# Designing an antibody Fv against acyl carrier protein

The target is an acyl carrier protein from Bacillota, a small protein that ferries growing acyl chains between enzymes. The site spans helices and neighboring loops, and mixes hydrophobic side chains with acidic and basic ones.

Target sequence: MSKVSETVFKCHTKLMKERGIERESCAELEVRRANGIDSLGIVNLILDIEEELNIDMDEYLPSIRKCKTIGEIVNIIENACA

Starting Fv: VH: QVQLQQSGAELVKPGASVKLSCKASGYDTDGLEYYWVKQRPGQGLEWIGEIIPQNGKANFNEKFKSKATLTVDKSSSTAYMQLSSLTSEDSAVYYCTRYDDPAYWGQGTLVTVSA VL: DIQMTQSPASLSVSVGETVTITCRASENIKFAVAWYQQKQGKSPQLLVYAASILTDGVPSRFSGSGSGTQYSLKINSLQSEDFGSYYCQHLRISPSTFGGGTKLEIK

Predicted complex (target, then binder):
């Protein structure tokens, strides 16, 4: 598992816990409110990831907004860091 | 389909308190927040606060921290907002909403504060 | 707190015209913008979230765009049912404040 994958899953698990959802993140989880992600949740997720990886993802936000799963978010960020 | 049913209109005197309710039906509410919004007649929307039903954590617009109290009853899927020390400035329609895809809004509760 | 400055406050236009409503945030809100339509006497309804994603059932003549601090809602080929009030809201941090609103009226 890449450093990006580990960071994204960690940040998403943290976000879900803050919203009362006791679940570990994985690539198959959908970007939905039931998985802790709404407009506010996605912003918090992105900010946490940016801080952990010390990157700026503003250029990739349009693509990230269209992602349906956590795995798709991971793929975009991995490509950005390559 | 999710629906948010709010309690009926309130006519109250200055200095009183009122407790508004917002009942969710139609899907699982775990991890979802209730937001409350104020709209005075002919005015825009003001965000009052939010509450997470799973752990009861609430956040408020500073303007409303001493005015509003938010609670939730998970077993009935009902959120509540109590407004205290009412003045004419509190006369408004109060909405509850839940951000989902799509977002859902209650029908609003009119509160009229009249001496 | 993040402030949302919405313009214009009101707009008088004819059916068939194209309208653009803008919101400026006092700091970067990372596409965390929702747009609402409110008809007289009705609850607000979500049109767009995440700056550019249309809610199901919203006509494609509506579109959202923007980044950073500048966001817009565009209505192409305005229809008679589009008249009402429009609000932006940021959802980056609490409090999730609204713009001042735009009243869209028939010319």
């Amino acid at each position: 598992m890449s450093k990006v994958s580990e960071t994204v899953f960690k940040c998403h698990t943290k976000l879900m816990k803050e919203r009362g959802i006791e679940r570990e993140s994985c690539a198959e989880l959908e970007v939905r409110r039931a998985n802790g992600i709404d407009s506010l949740g996605i912003v918090n997720l992105i900010l946490d990831i940016e801080e952990e990886l010390n990157i700026d993802m503003d250029e990739y936000l349009p693509s990230i907004r269209k992602c349906k799963t956590i795995g798709e978010i991971v793929n975009i960020i991995e490509n950005a860091c390559a | 389909q999710v629906q948010l049913q709010q309690s009926g209109a309130e006519l109250v005197k200055p200095g009183a308190s009122v407790k508004l309710s917002c009942k969710a039906s139609g899907y699982d509410t775990d991890g979802l927040e209730y937001y409350w919004v104020k709209q005075r007649p002919g005015q825009g929307l003001e965000w009052i606060g939010e509450i997470i039903p799973q752990n009861g954590k609430a956040n408020f617009n500073e303007k409303f921290k001493s005015k509003a109290t938010l609670t939730v009853d998970k077993s009935s899927s009902t959120a509540y907002m109590q407004l205290s020390s009412l003045t004419s400035e509190d006369s408004a329609v109060y909405y509850c909403t839940r951000y989902d895809d799509p977002a859902y809004w209650g029908q609003g509760t009119l509160v009229t504060v009249s001496a | 707190d993040i402030q949302m400055t919405q313009s214009p406050a009101s707009l008088s236009v004819s059916v068939g015209e194209t309208v653009t409503i803008t919101c400026r945030a006092s700091e970067n809100i990372k596409f965390a913008v929702a747009w609402y339509q409110q008809k007289q006497g009705k609850s607000p309804q979500l049109l767009v979230y995440a700056a550019s994603i249309l809610t199901d059932g919203v006509p494609s003549r509506f579109s959202g765009s923007g980044s950073g601090t500048q966001y817009s809602l565009k209505i192409n080929s305005l229809q008679s049912e589009d008249f009402g009030s429009y609000y932006c809201q940021h959802l980056r941090i609490s409090p999730s404040t609204f713009g001042g609103g735009t009243k869209l009226e028939i010319k």

Binder residues are marked heavy or light, and unmarked residues belong to the target. Numbering is sequential along each chain and follows no antibody scheme. Every structure and binding outcome here is a computed prediction, not a measurement. Each trial mutates the best design so far, called the baseline.

## Trial 1: heavy Gln54Asp, heavy Arg98Asp, light Ser52Pro

Heavy Gln54 rests against target Gly20, heavy Arg98 grazes Arg33, and light Ser52 has no consistent contact. Predicted affinity following these mutations turns out far lower. The variant cannot be placed reliably, so contacts cannot show which mutation is responsible.

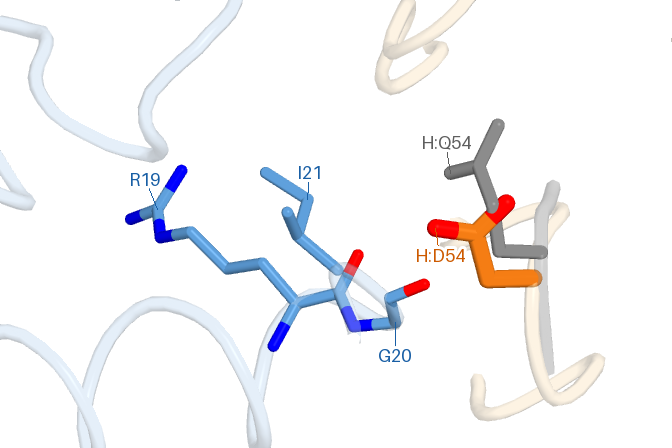
Heavy Gln54Asp overlaid on the baseline pose, with the old side chain gray, the new one orange, and target Arg19, Gly20 and Ile21 blue. The close-ups each come from a single predicted structure, whose polar contacts are dashed; only those that persist from model to model count as bonds in the text.

## Trial 2: heavy Gly31Asp, light Asn28Gly, light Arg92Ser

Heavy Gly31 brushes Arg19, light Asn28 brushes Asp58, and light Arg92 lies against Val43. Together, the mutations hurt predicted binding badly. No dependable pose emerges to explain why.

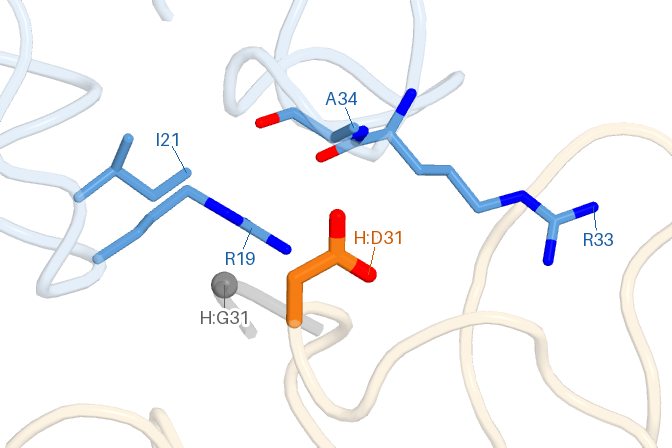
Heavy Gly31Asp with target Arg19, Ile21 and Arg33.

## Trial 3: heavy Glu33Gln, light Lys30Arg, light Ser52Lys

Heavy Glu33 forms a salt bridge with Arg19. Light Lys30 lies across Leu47 and Leu61 and pairs with Glu50 and Asp58, while light Ser52 has no stable partner. This variant's modeled binding is weaker than the baseline's.

Heavy Gln33 loses the salt bridge, and light Arg30 keeps only Leu47 and Glu50. The lost charge pairs may outweigh the gains, which include a hydrogen bond from light Lys52 to the Asp58 backbone and a bridge from heavy Asp101 to Arg65.

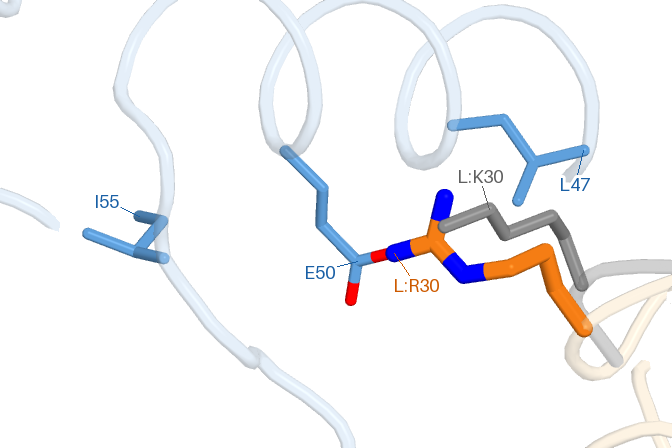
Light Lys30Arg with target Leu47 and Glu50, the old binder overlaid on the new pose.

## Trial 4: light Phe31Gly

In CDR-L1, light Phe31 leans on Leu61 and Arg65. Removing its ring leaves the predicted stability of the complex about unchanged, and the baseline stays. Light Gly31 only skims Arg65, but light Lys30 gains a salt bridge to Asp56, which may compensate.

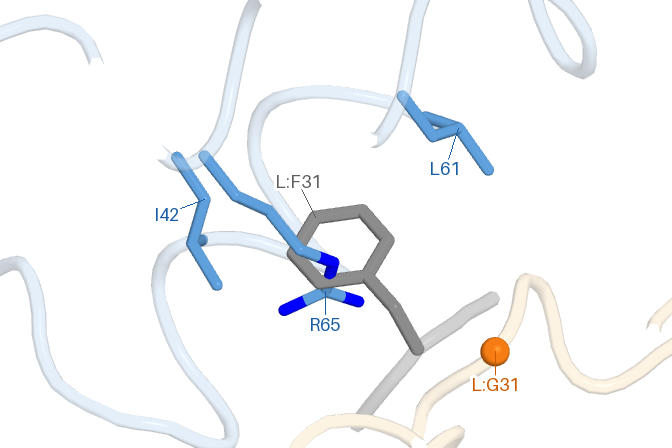
Light Phe31Gly with target Ile42, Leu61 and Arg65.

## Trial 5: heavy Tyr99Glu

Heavy Tyr99, in CDR-H3, makes only glancing contact with Arg33 and Asp38. The variant is predicted to bind far less strongly than the baseline. It has no reliable pose, but losing the ring or placing a carboxylate near acidic Asp38 could be costly.

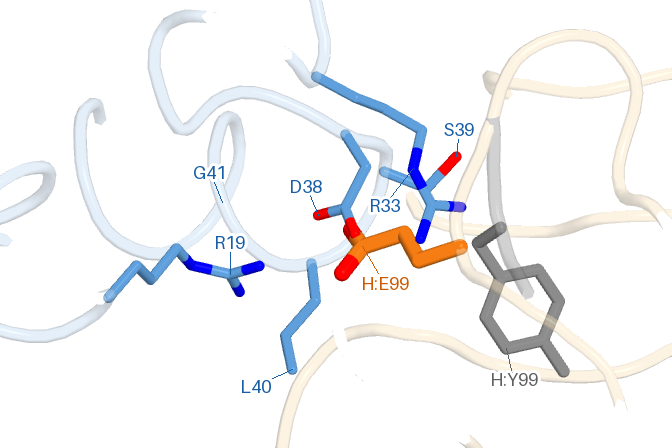
Heavy Tyr99Glu overlaid on the baseline pose, with target Arg33, Asp38 and Leu40.

## Trial 6: heavy Gln54Thr, heavy Tyr99Glu, light Phe31Leu, light Arg92Trp

Heavy Gln54 meets Gly20, and heavy Tyr99 grazes Arg33 and Asp38. Light Phe31 contacts Leu61 and Arg65, and light Arg92 contacts Val43. The mutated binder is expected to hold the target much more loosely. Its placement is uncertain, and heavy Tyr99Glu, damaging alone, may suffice to explain the loss.

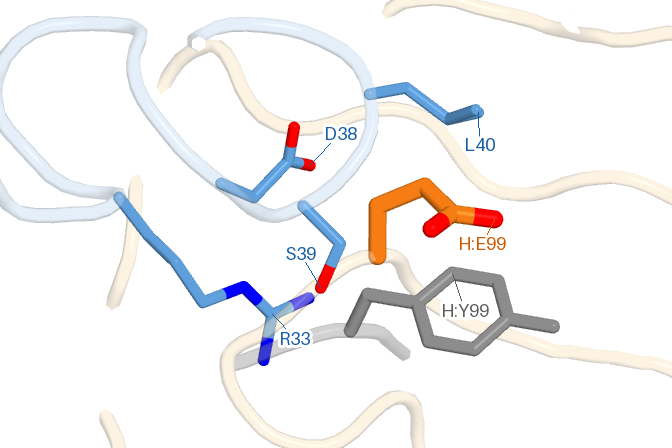
Heavy Tyr99Glu with target Arg33, Asp38, Ser39 and Leu40.

## Trial 7: heavy Gly31Ala, heavy Tyr99Gly, heavy Asp101Glu, light Ser52Ala

The old contacts are faint: heavy Gly31 with Arg19, heavy Tyr99 with Arg33 and Asp38, and heavy Asp101 with Arg33. Light Ser52 has none that persists. Computed affinity turns out lower. Losing the tyrosine ring is a plausible cause, though no trustworthy pose supports this.

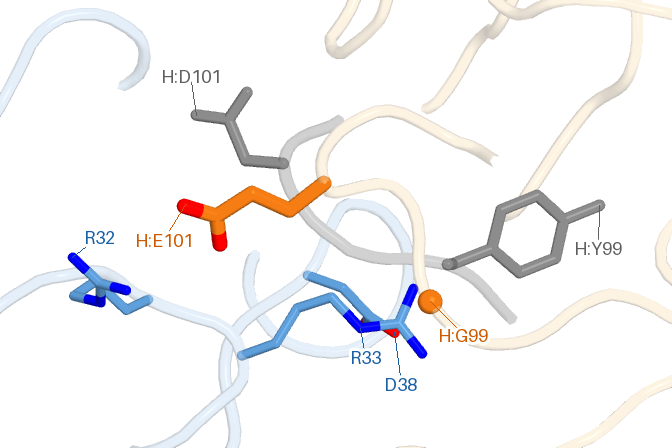
Heavy Asp101Glu and heavy Tyr99Gly overlaid on the baseline pose, with target Arg32, Arg33 and Asp38.

## Trial 8: heavy Tyr35His, heavy Gln54Gly, light Lys30Arg, light Ile53Leu

Heavy Tyr35 has no regular partner, and heavy Gln54 meets Gly20. Light Lys30 contacts Leu47, Leu61, Glu50 and Asp58, while light Ile53 rests on Arg65. These mutations help predicted binding, and the variant becomes the baseline.

The pose shifts. Light Arg30 keeps Leu47 and bridges to Glu50, Asp56 and Asp58, and light Leu53 spreads over Leu61, Pro62 and Arg65. Heavy His35 and heavy Gly54 make only faint contacts. Arginine's broad guanidinium group may suit the acidic cluster, but it also appears in the weaker variant of trial 3, so the credit belongs to the combination.

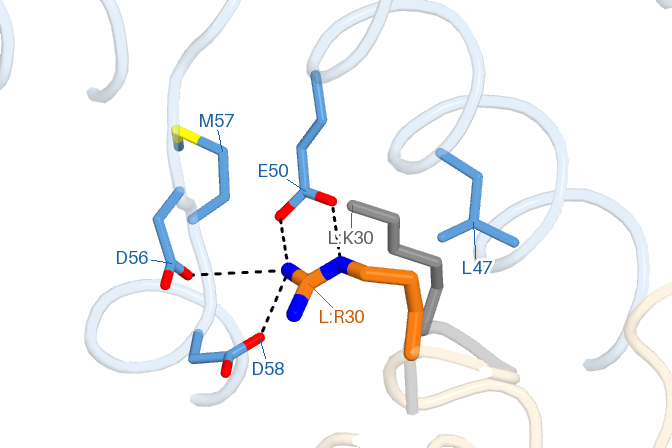
Light Lys30Arg with target Glu50, Asp56 and Asp58, the old binder overlaid on the new pose.

## Trial 9: heavy His35Tyr, heavy Ile52Val, light Phe31Ile

Heavy His35 skims Leu40, and heavy Ile52 lies against Arg19. Light Phe31 now covers Val43, Ile46, Leu47, Glu50 and Leu61. Modeled binding is on par with that of the baseline, which is retained.

Heavy Tyr35 makes no lasting contact, heavy Val52 keeps Arg19, and light Ile31 keeps Leu47 and Leu61. As in trial 4, the phenyl ring seems dispensable.

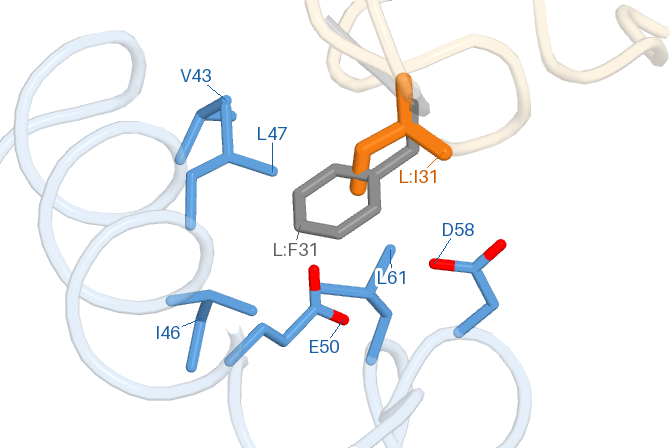
Light Phe31Ile with target Val43, Ile46, Leu47 and Leu61.

## Trial 10: light Leu91Val

In CDR-L3, light Leu91 sits against Leu40. Shortening it is predicted to stabilize the complex, and the mutation is carried forward.

Light Val91 still meets Leu40. Elsewhere, heavy Tyr27 gains Arg33, heavy Thr29 gains Ala34 and light Tyr49 gains Ile42, while some heavy-chain contacts lapse. The smaller hydrophobic side chain may let the surrounding loops settle better.

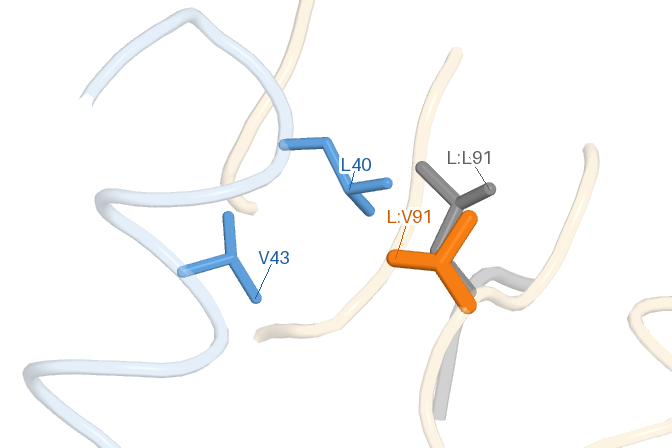
Light Leu91Val with target Leu40 and Val43.

## Trial 11: heavy Arg98Thr, heavy Tyr99Leu, light Phe31Trp, light Ala50Asp

Heavy Arg98 has no stable contact, and heavy Tyr99 now rests on Leu40. Light Phe31 covers the hydrophobic patch around Leu47, and light Ala50 grazes Val43 and Leu61. The variant is predicted to bind far less strongly. No pose is dependable, but added bulk and charge beside that patch, or the missing tyrosine, could be responsible.

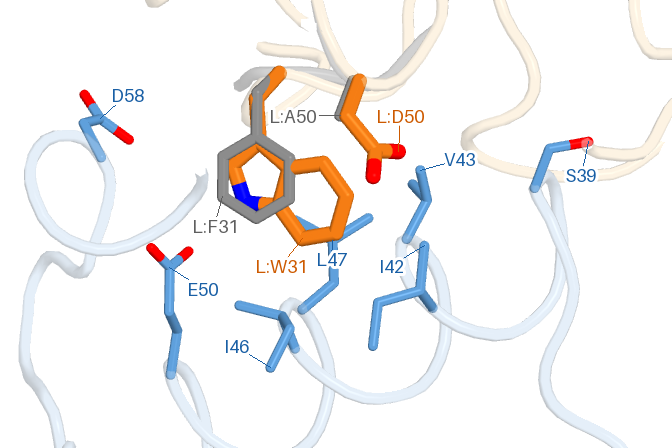
Light Phe31Trp and light Ala50Asp overlaid on the baseline pose, with target Val43, Ile46 and Leu47.

## Trial 12: heavy Gly31Ala, heavy Arg98Lys, heavy Pro102His, light Leu53Asp

Heavy Gly31 brushes Arg19 and Gly20, heavy Arg98 lacks a regular partner, and heavy Pro102 skims Ser39. Light Leu53 covers Leu61, Pro62 and Arg65. The mutations severely hurt predicted binding. Aspartate would suit Leu61 and Pro62 poorly, but the pose is unresolved and the cause is not isolated.

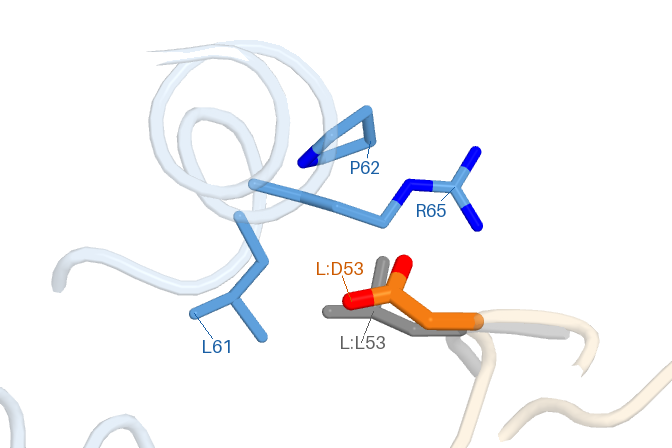
Light Leu53Asp overlaid on the baseline pose, with target Leu61, Pro62 and Arg65.

## Trial 13: heavy Tyr27Phe, heavy Tyr99Ile, light Leu53Ile, light Arg92Tyr

Heavy Tyr27 contacts Arg33, and heavy Tyr99 contacts Leu40. Light Leu53 covers Leu61, Pro62 and Arg65, while light Arg92 grazes Leu47. Modeled binding is far weaker than the baseline's.

In a shifted pose, light Tyr92 meets Val43, but the other new side chains hardly reach the target. Heavy Asp100 also loses its hydrogen bonds to Ser39. The damage appears to be spread across the interface.

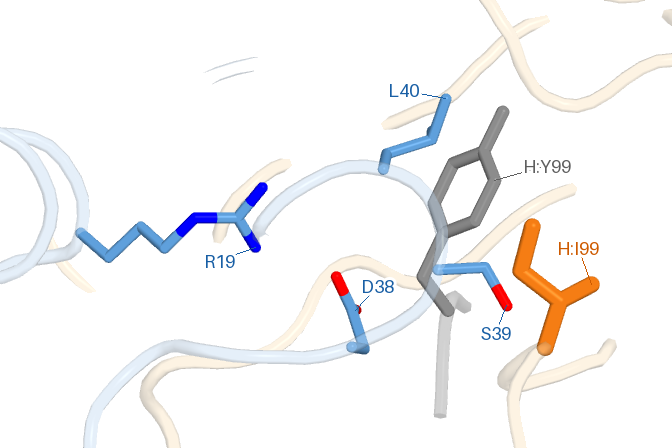
Heavy Tyr99Ile with target Asp38, Ser39 and Leu40.

## Trial 14: heavy Glu33Thr

Heavy Glu33, in CDR-H1, forms the salt bridge with Arg19. This mutation is predicted to destabilize the complex greatly.

Short, neutral heavy Thr33 only brushes Arg19, and neighboring heavy Leu32 loses that arginine too. Together with the glutamine in trial 3, this suggests that the negative charge matters.

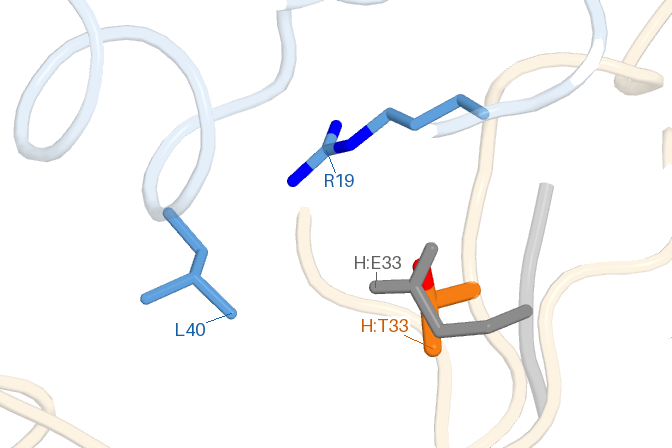
Heavy Glu33Thr with target Arg19 and Leu40.

## Trial 15: heavy His35Tyr, heavy Ile52Val, light Pro95Thr

Heavy His35 skims Leu40, heavy Ile52 lies against Arg19, and light Pro95 has no consistent contact. The variant is predicted to bind more strongly and becomes the baseline.

Heavy Tyr35 now presses against Leu40, heavy Val52 keeps Arg19, and heavy Asp101 gains a hydrogen bond to the Ser39 backbone. Light Thr95 has no stable partner but might alter the shape of CDR-L3. Trial 9 includes the same heavy mutations without a gain, yet its baseline and light mutation both differ, so the threonine cannot take sole credit.

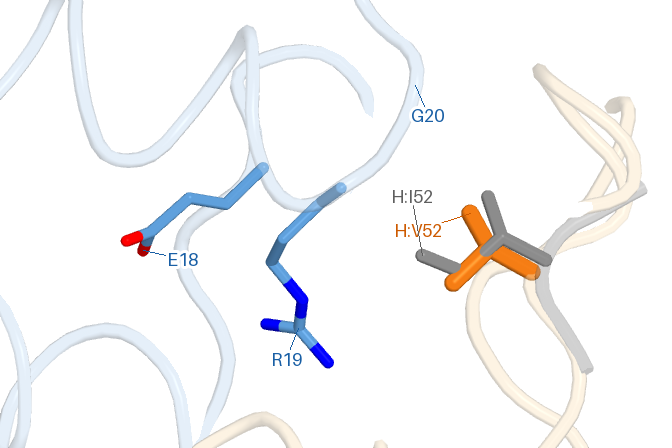
Heavy Ile52Val with target Glu18, Arg19 and Gly20.

## Trial 16: heavy Leu32Gly

Heavy Leu32 nestles against Arg19, Ile21 and Arg33. The glycine variant is expected to bind much like the baseline, which stays.

Heavy Gly32 makes only slight contacts, and some hydrogen bonds to Ser39 disappear. New backbone hydrogen bonds from heavy Asp28 to Arg33 and from light Leu54 to Arg65 may offset this.

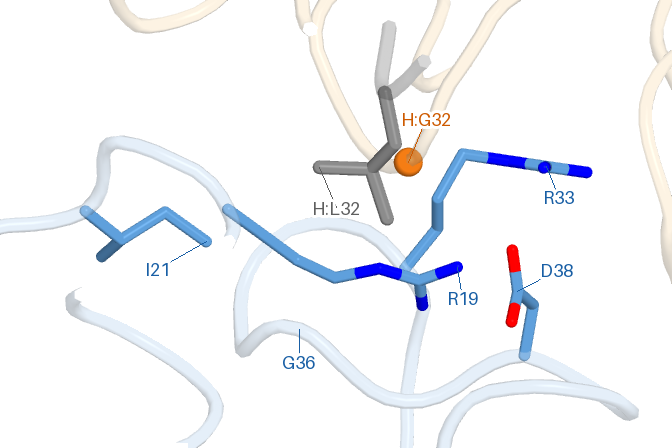
Heavy Leu32Gly with target Arg19, Ile21 and Arg33.

## The resulting design

The best design comes from trial 15 and is predicted to bind far better than the start, with a confidently modeled interface. It carries heavy Ile52Val, heavy Gln54Gly, light Lys30Arg, light Ile53Leu, light Leu91Val and light Pro95Thr. Heavy position 35 is back to tyrosine.

Final Fv: VH: QVQLQQSGAELVKPGASVKLSCKASGYDTDGLEYYWVKQRPGQGLEWIGEIVPGNGKANFNEKFKSKATLTVDKSSSTAYMQLSSLTSEDSAVYYCTRYDDPAYWGQGTLVTVSA VL: DIQMTQSPASLSVSVGETVTITCRASENIRFAVAWYQQKQGKSPQLLVYAASLLTDGVPSRFSGSGSGTQYSLKINSLQSEDFGSYYCQHVRISTSTFGGGTKLEIK

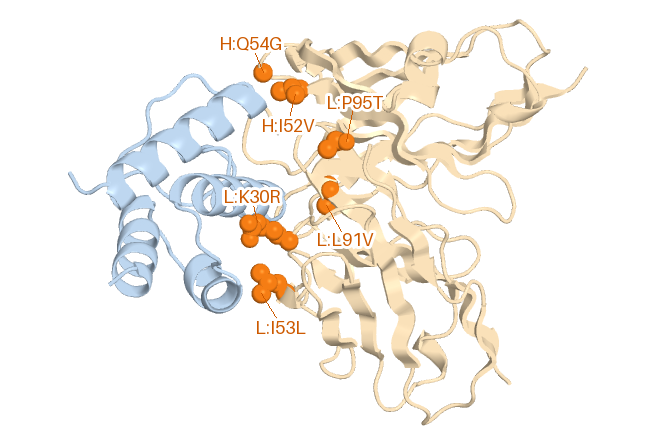
The final complex, with the target pale blue, the binder pale orange, and side chains that differ from the start as orange spheres.

## What this target wants

On the heavy chain, the predictions favor glutamate at position 33 to pair with target Arg19, and tyrosine at position 99 beside Arg33 and Leu40. Single mutations support both. Heavy Asp100 and heavy Asp101 also bridge to Arg33 and Arg65, respectively, and hydrogen-bond to Ser39, though neither is tested alone.

On the light chain, they favor compact valine over leucine at position 91, against Leu40. Less direct evidence supports a positive side chain at light position 30 for Glu50 and Asp56, leucine at light position 53 for Pro62 and Arg65, and arginine at light position 92 for Asn44 and Asp48.

The predictions argue against neutralizing heavy Glu33 or replacing heavy Tyr99 and, more tentatively, against placing acids beside the hydrophobic surface around Val43 and Leu61. Visible contact is an imperfect guide to importance: light Phe31 and heavy Leu32 both lie against the target, yet each gives way to glycine with little predicted change in the design where it is tried.